Mutating a minibinder against a DarT domain-containing protein from Bacillota

Target sequence: MDFLFDDYIKTKRVYHIVSLRDLDYILEKGIHYNDKVTYNTKYKGFHDYIDDFKTNNIPDWVERKKAIFASLNFEKNHYFHSHSAVLSIKINEDMCWVANENLANKIYEPFVLKGIYGFEFCNNFLNNKGKEILKEYWNSSLSFKENLILRKDLEKGYDAEVLIFHHIPKDDIEVLYICSDHEMMSLEEFKKFFS

Starting binder, 79 residues: SDVEKEIEEEKDKVPEIDEEEVPIVFRAIYYVQAIKDPEEKREDAKEFMAIMKKNKDILKKKDPKKYEEIMKALEKMLQ

Predicted starting complex, target first:
Amino acid sequence: MDFLFDDYIKTKRVYHIVSLRDLDYILEKGIHYNDKVTYNTKYKGFHDYIDDFKTNNIPDWVERKKAIFASLNFEKNHYFHSHSAVLSIKINEDMCWVANENLANKIYEPFVLKGIYGFEFCNNFLNNKGKEILKEYWNSSLSFKENLILRKDLEKGYDAEVLIFHHIPKDDIEVLYICSDHEMMSLEEFKKFFS
Amino acid sequence: SDVEKEIEEEKDKVPEIDEEEVPIVFRAIYYVQAIKDPEEKREDAKEFMAIMKKNKDILKKKDPKKYEEIMKALEKMLQ
């Protein structure tokens, strides 16, 4: 599988996608752990739902509802939404967890639709197949440091999301790309183009 | 009709949706169309119709053509 960025072993960076609306605040203040400005309260119910399925081996400090979310890497053909920025960030490896985002993504739309109104299809899915998926989500998750050895992120179908449980100071943040109208450009290119 | 009366009664029970939920609501037609059990399909189609009517303004503002296509598909399911 071809990845967009060099491996973490070389870069010591993971990647966080933000709306351009939030970029100035983030570059001034950093990314705050468990802060309403830097985490989407809209997703709190979804994170709470997944957290309810934690297995006994998952440490208590691993809580999706408090995490900053990043990607360990992207496939080369990854599509970034318009009006977003791709940030490269340094992390504290001791305070991060790794999980398979593909499994969480399978739950999201049924969860949203169930929350709107009781679609029987969504209830049946979430109460049956969805529970199996969430158990697999947690069972296939591991600490960031364990993943540096086991490399679950290199397995087919494992899209490694990084759950970060610490503040990211502004000095640990680098803007790699600004994504606009299906184009990706560096921060320096963006400044020149729109100056 | 009896179906129309049921849908109007359901509108009071269904929520208003957020703008970010609009694409997910539009995609729900594909999940409902895939239901194999005819009675389950009909019940979910009624609930979906109520959601569509309750949230007509935000849905039509986003994509009026898609709104009308979904409404026609739901009406056909409820015949």

The target site combines helical residues, including K42, Y108, E109, V112, L113, I116 and Y117, with a loop running through G118, F119, E120 and F121. The binder meets it mainly through helices 2 and 3 and the loop before helix 2. All structures and binding outcomes here are computed, not measured.

Each step mutates the reference, meaning the best binder so far, which is initially the starting design.

1. Binder E21 rests against target I116, and binder E47 against target Y117. Which direction does predicted binding move with E21D/E47Y? Prediction: Sharply upward, and this becomes the reference. On helix 2, D21 forms a salt bridge with target K42 and a hydrogen bond to Y117. On helix 3, Y47 hydrogen-bonds to the target's Y117 backbone and covers G118 and F119. The shorter acid may fit better, though either mutation could drive the gain.

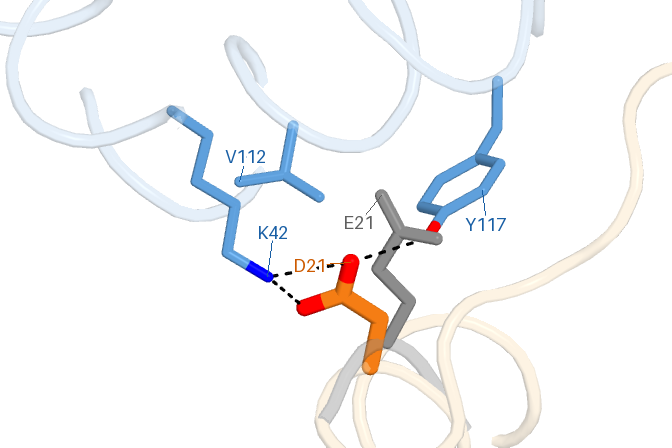
E21D near target K42, V112 and Y117, with the old binder laid onto the new pose, the old side chain gray, the new one orange and target residues blue. These views use one predicted model apiece and draw its polar contacts as dashes; a bond that most other predictions lack is treated as absent in the text.

2. In the binder's loop, P15 contacts target Y117 and E16 grazes it, while binder E20 pairs with target K42. Does P15V/E16V/E20D reduce predicted affinity? Prediction: No, it leaves it about as is, and the reference stays. The valines reproduce the old contacts, while D20 loses its hold. That salt bridge seems dispensable, perhaps because other binder acids also engage this lysine.

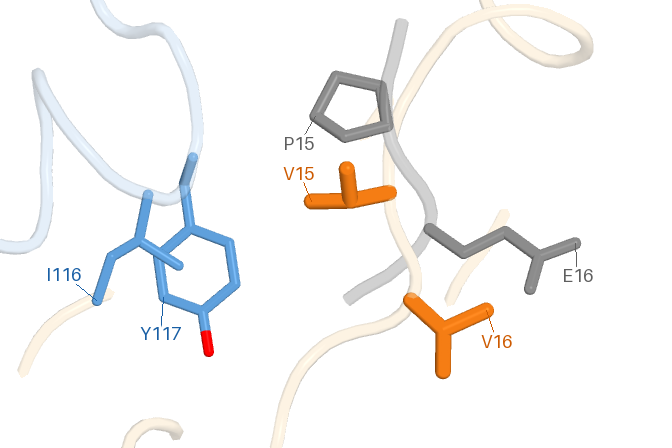
P15V/E16V beside target I116 and Y117.

3. Binder D21 links target K42 and Y117, and binder A28 lies against target L113 and F119. After D21P/A28M, does modelled binding go down? Prediction: Yes, steeply. No reliable pose emerges, so the cause is uncertain. Proline removes the acid and may distort helix 2, and methionine may crowd the interface.

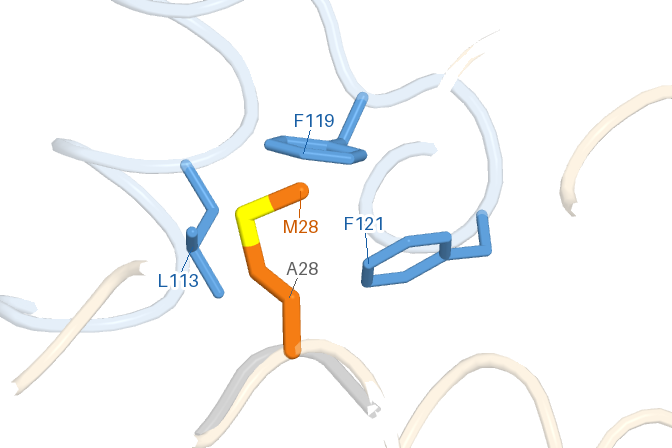
A28M laid onto the earlier design's pose, near target L113, F119 and F121.

4. Binder D21 pairs with target K42, and binder Y47 bonds to the target's Y117 backbone. Judge D21N/Y47F: does predicted binding drop? Prediction: Yes, it drops. N21 keeps its hydrogen bond to target Y117 but loses K42. F47 still covers target G118 and F119, without the backbone bond. Removing the charge is a plausible cause, although the missing hydroxyl may contribute.

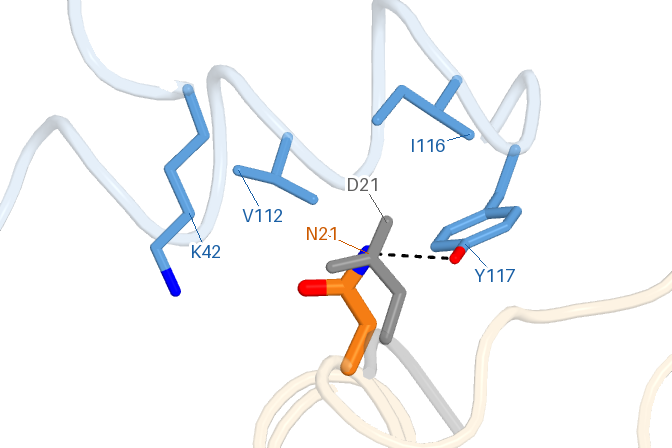
D21N among target K42, V112, I116 and Y117.

5. Binder R27, on helix 2, forms a salt bridge with target E109, while binder Y47 lies along the target loop. Predict the outcome of R27A/Y47I on complex formation. Prediction: It is expected to be disfavoured. A27 hardly reaches target E109, and I47 touches target Y117 and F119 without a hydrogen bond. New bonds from binder D44 to the target backbone apparently cannot offset these changes.

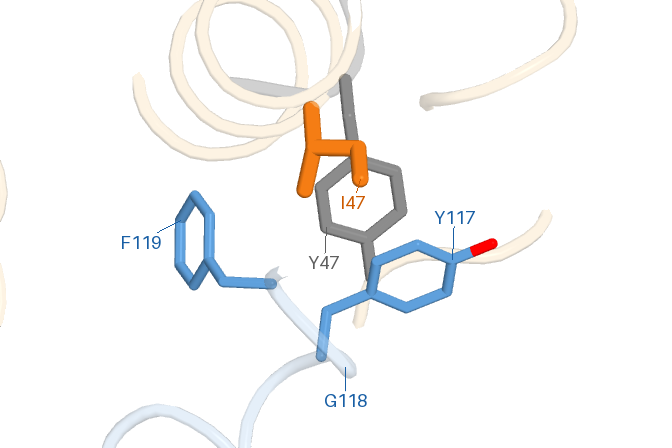
Y47I beside target Y117, G118 and F119.

6. The reference still has D21 and Y47, both hydrogen-bonded to target Y117. In what direction, if any, would D21N/Y47Q move computed binding? Prediction: Downward. N21 now merely touches target I116, and Q47 touches target Y117 but leaves G118 and F119. Both variants carrying N21 lose its link to target K42, which suggests that the charge matters, though neither isolates it.

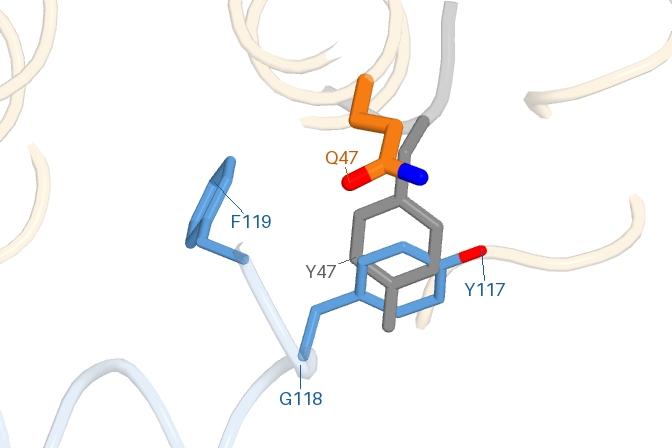
Y47Q beside target Y117, G118 and F119.

7. Binder A28 meets target L113 and F119, and binder F48, on helix 3, also meets F119. Which direction does predicted binding move with A28V/F48Y? Prediction: It stays roughly flat, and neither mutation is kept. V28 additionally reaches target F121, and Y48 holds the old contact. Binder I24 and V25 lose target V112 and Y117 respectively, so gains and losses may cancel.

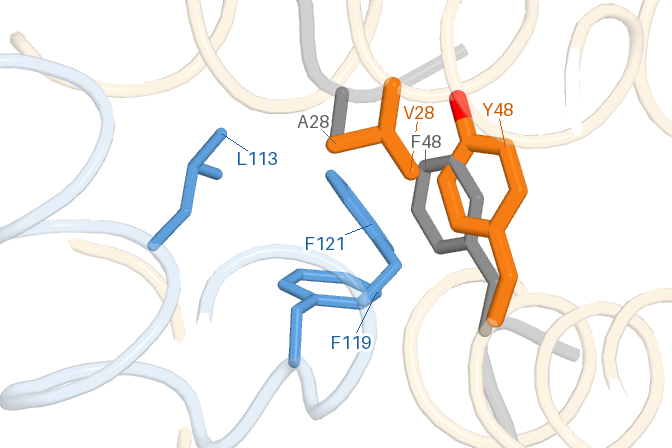
A28V/F48Y with target L113, F119 and F121.

8. Binder V25 touches target Y117, binder D44 touches target F121, and binder P64, on helix 4, has no lasting contact. Does V25L/D44E/P64K reduce predicted affinity? Prediction: No, it raises it, and all three enter the reference. L25 settles against target F119. E44 contacts target E120 and F121 and hydrogen-bonds to the E120 backbone. Longer side chains may reach this loop more comfortably, while K64 remains off the interface.

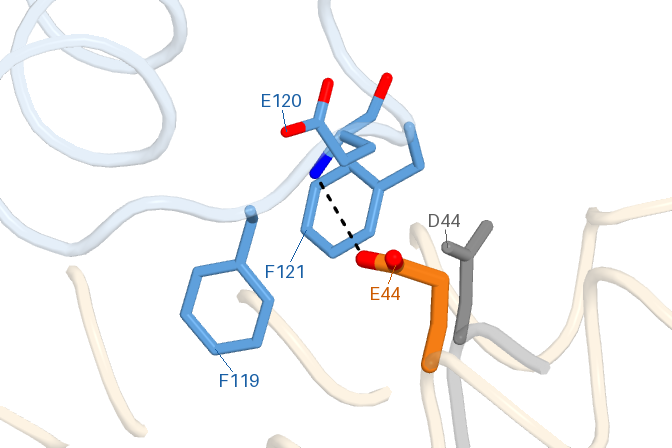
D44E beside target F119, E120 and F121.

9. Binder Y31, on helix 2, hydrogen-bonds to target E109 and lies against L113 and F121. Binder D21 and E44 engage target K42 and the E120 backbone, respectively. After D21E/Y31K/E44N, does modelled binding go down? Prediction: Yes, a long way. All three of those polar links vanish, though E21 still meets target Y117 and the other two keep some packing. Their combined loss probably explains the fall.

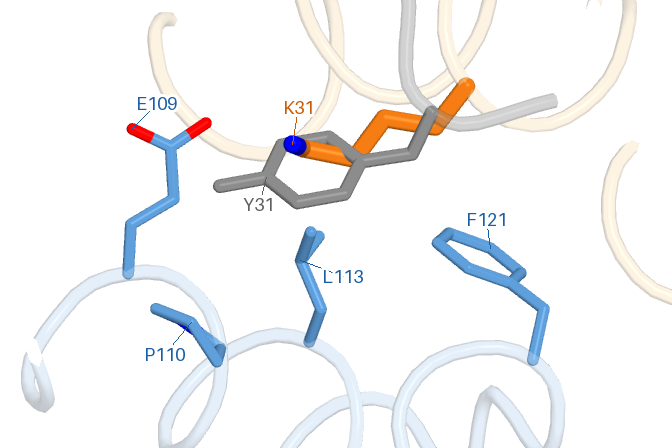
Y31K among target E109, P110, L113 and F121.

10. Binder D18, in the loop, pairs with target K42, and binder L25 contacts target F119. Judge D18T/L25I: does predicted binding drop? Prediction: No, it holds about steady, and the reference is unchanged. T18 gives up the salt bridge but still bonds through its backbone to target Y117, where I25 now rests. The acid at binder position 18 appears optional.

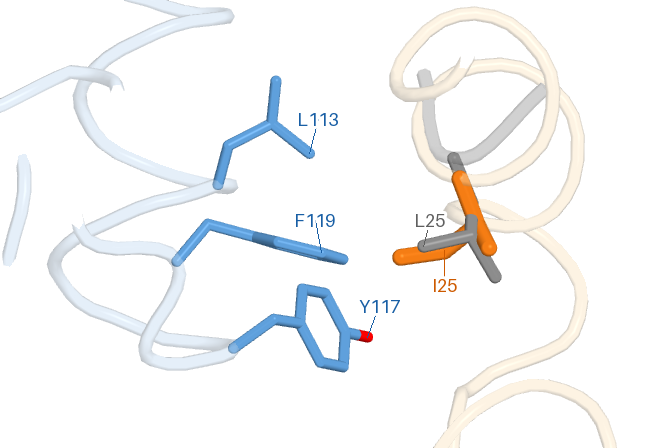
L25I near target L113, Y117 and F119.

11. Binder I24 nestles among target Y108, E109, V112 and L113, and binder R27 pairs with E109. Predict the outcome of I24R/R27V on complex formation. Prediction: It is expected to be strongly disfavoured. The binder cannot be placed with confidence. Pushing a long, charged side chain into a largely nonpolar patch while removing the neighbouring salt bridge is a likely cause.

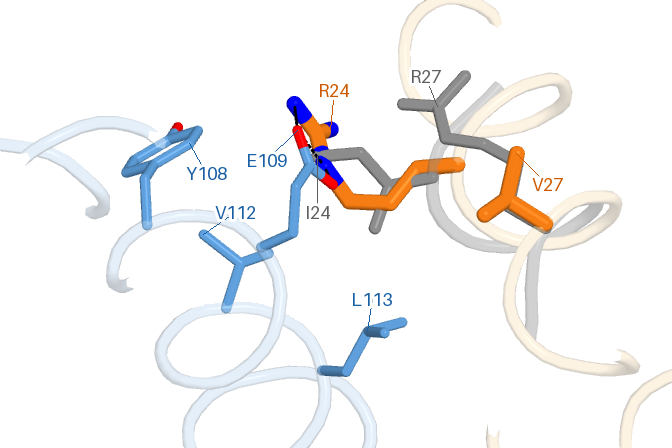
I24R/R27V with target Y108, E109, V112 and L113.

12. Binder D18 pairs with target K42, and binder I51, on helix 3, touches target F119. In what direction, if any, would D18F/I51W move computed binding? Prediction: Downward. F18 lies against target K42, and W51 adds a bond to the target's Y117 backbone, but binder A28 and Y47 lose some packing. Since step 10 tolerates losing the acid, added bulk is the likelier problem.

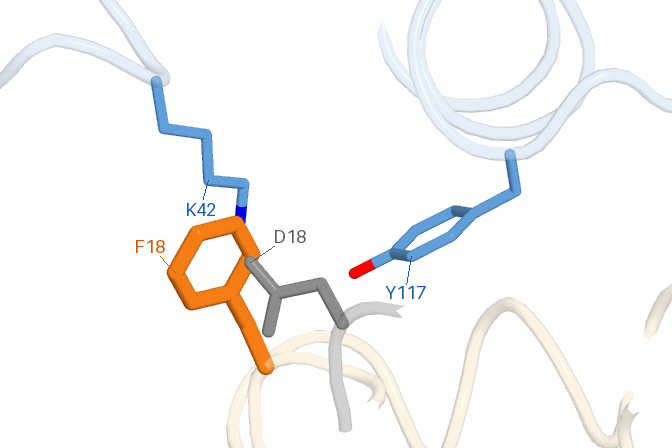
D18F beside target K42 and Y117.

13. Binder Y31 hydrogen-bonds to target E109, and binder E44 to the target's E120 backbone. Which direction does predicted binding move with Y31F/E44D? Prediction: Downward. F31 still meets target L113 and F121, and D44 meets F121, but both hydrogen bonds are gone. The hydroxyl, the longer acid or both seem to matter.

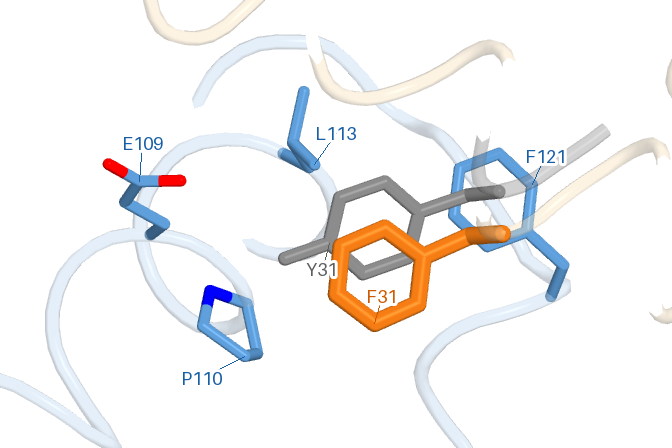
Y31F among target E109, P110, L113 and F121.

14. Binder R27 pairs with target E109, while on binder helix 3, E40 grazes target F121 and F48 contacts target F119. Does R27P/E40K/F48T reduce predicted affinity? Prediction: Yes, greatly. There is no dependable pose to inspect. Proline probably disrupts helix 2 as well as removing the salt bridge, and threonine offers less nonpolar surface than phenylalanine.

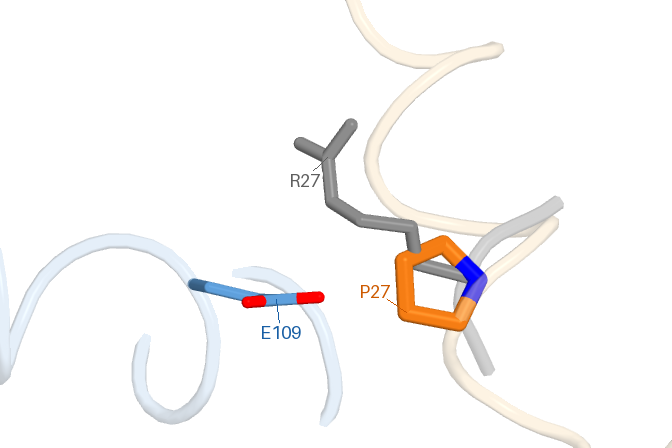
R27P beside target E109.

15. Binder D21 links target K42 and Y117, while binder L25 and F48 both lean on target F119. After D21E/L25R/F48W, does modelled binding go down? Prediction: Yes, drastically. The binder's placement is too uncertain to assign contacts. All three side chains grow, and arginine brings charge to an aromatic patch, so crowding and charge burial are plausible causes.

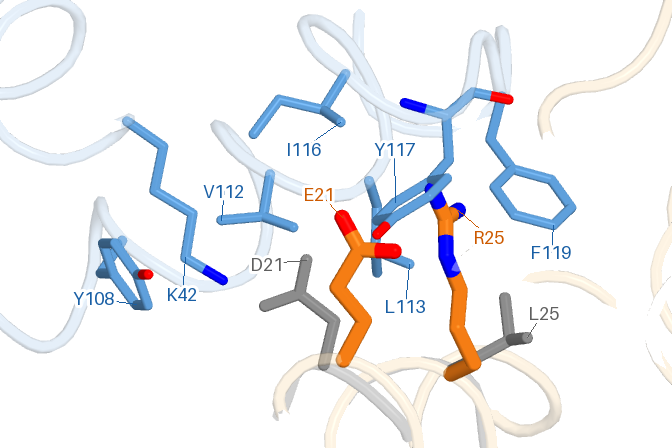
D21E/L25R laid onto the earlier design's pose, near target residues including K42, L113, Y117 and F119.

16. Binder I24 fills the patch around target V112 and L113, and binder Y47 spans target Y117 to F119. Judge I24S/Y47M: does predicted binding drop? Prediction: Yes, it drops. S24 hydrogen-bonds to target E109 but abandons Y108, V112 and L113. M47 retains target G118 and F119 while losing Y117. The new polar bond probably cannot replace isoleucine's hydrophobic packing.

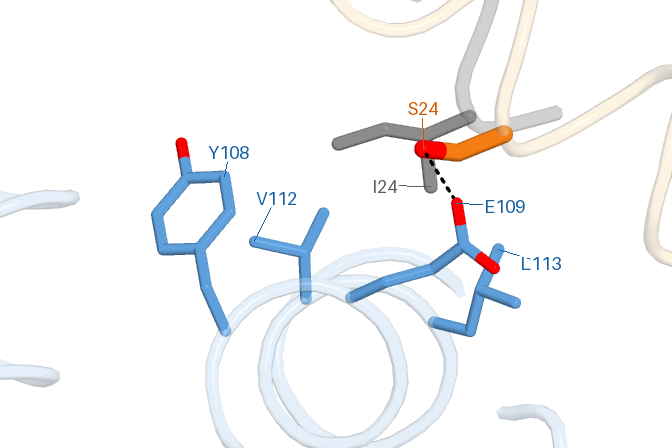
I24S among target Y108, E109, V112 and L113.

17. Binder Y47 bonds to the target's Y117 backbone and, like binder F48, contacts target F119. Predict the outcome of Y47L/F48L on complex formation. Prediction: It is expected to be favoured, and this becomes the reference. Both leucines contact target F119, and the tyrosine's bond disappears. Binder E44 gains target F119 and a bond to the F121 backbone, while binder I51 reaches target Y117. The smaller pair may let helix 3 seat more snugly.

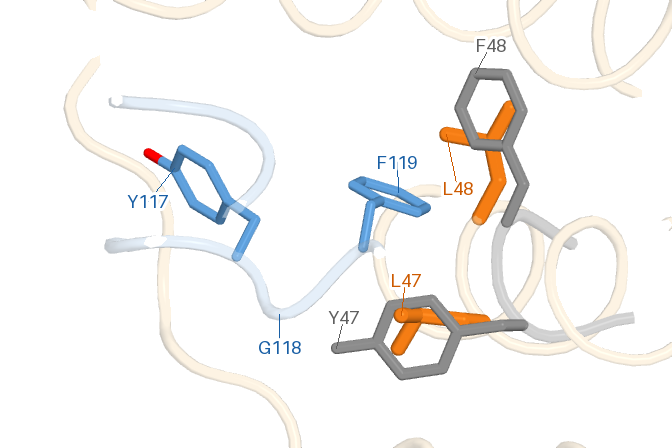
Y47L/F48L beside target Y117, G118 and F119.

The best design carries E21D/V25L/D44E/E47L/F48L/P64K, from steps 1, 8 and 17. It has a confidently modelled interface and is predicted to bind far better than the start.

Final sequence: SDVEKEIEEEKDKVPEIDEEDVPILFRAIYYVQAIKDPEEKREEAKLLMAIMKKNKDILKKKDKKKYEEIMKALEKMLQ

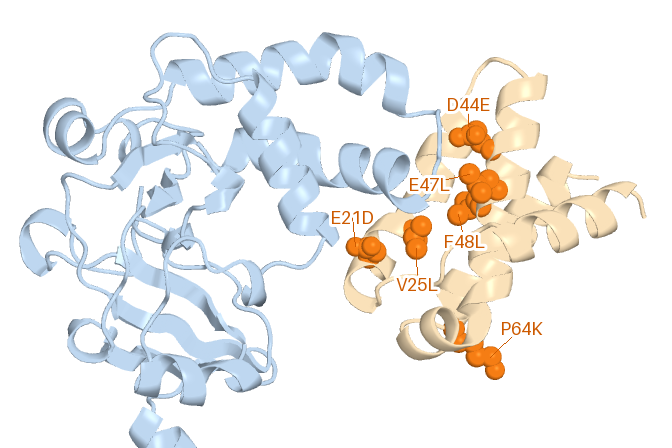
The whole final complex, with the target pale blue, the binder pale orange and side chains that differ from the start as orange spheres.

On binder helix 2, the predictions favour a hydrophobic centre with polar links on either side. I24 fills the patch formed by target Y108, V112 and L113. A short acid, D21, joins target K42 and Y117, while the charge of R27 and the hydroxyl of Y31 engage target E109. The binder's acids at 18 and 20 seem replaceable.

On binder helix 3, they favour E44 against the backbone of target E120 and F121, with medium-sized nonpolar residues, L47, L48 and I51, around target F119. Leucine or isoleucine suits nearby binder position 25.

The predictions argue against proline at binder positions 21 and 27, arginine at 24 or 25, serine at 24, bulky aromatics at 18 and 51 together, and removing the polar links at 21, 27, 31 and 44. Because every step combines mutations, these preferences for individual positions remain inferences.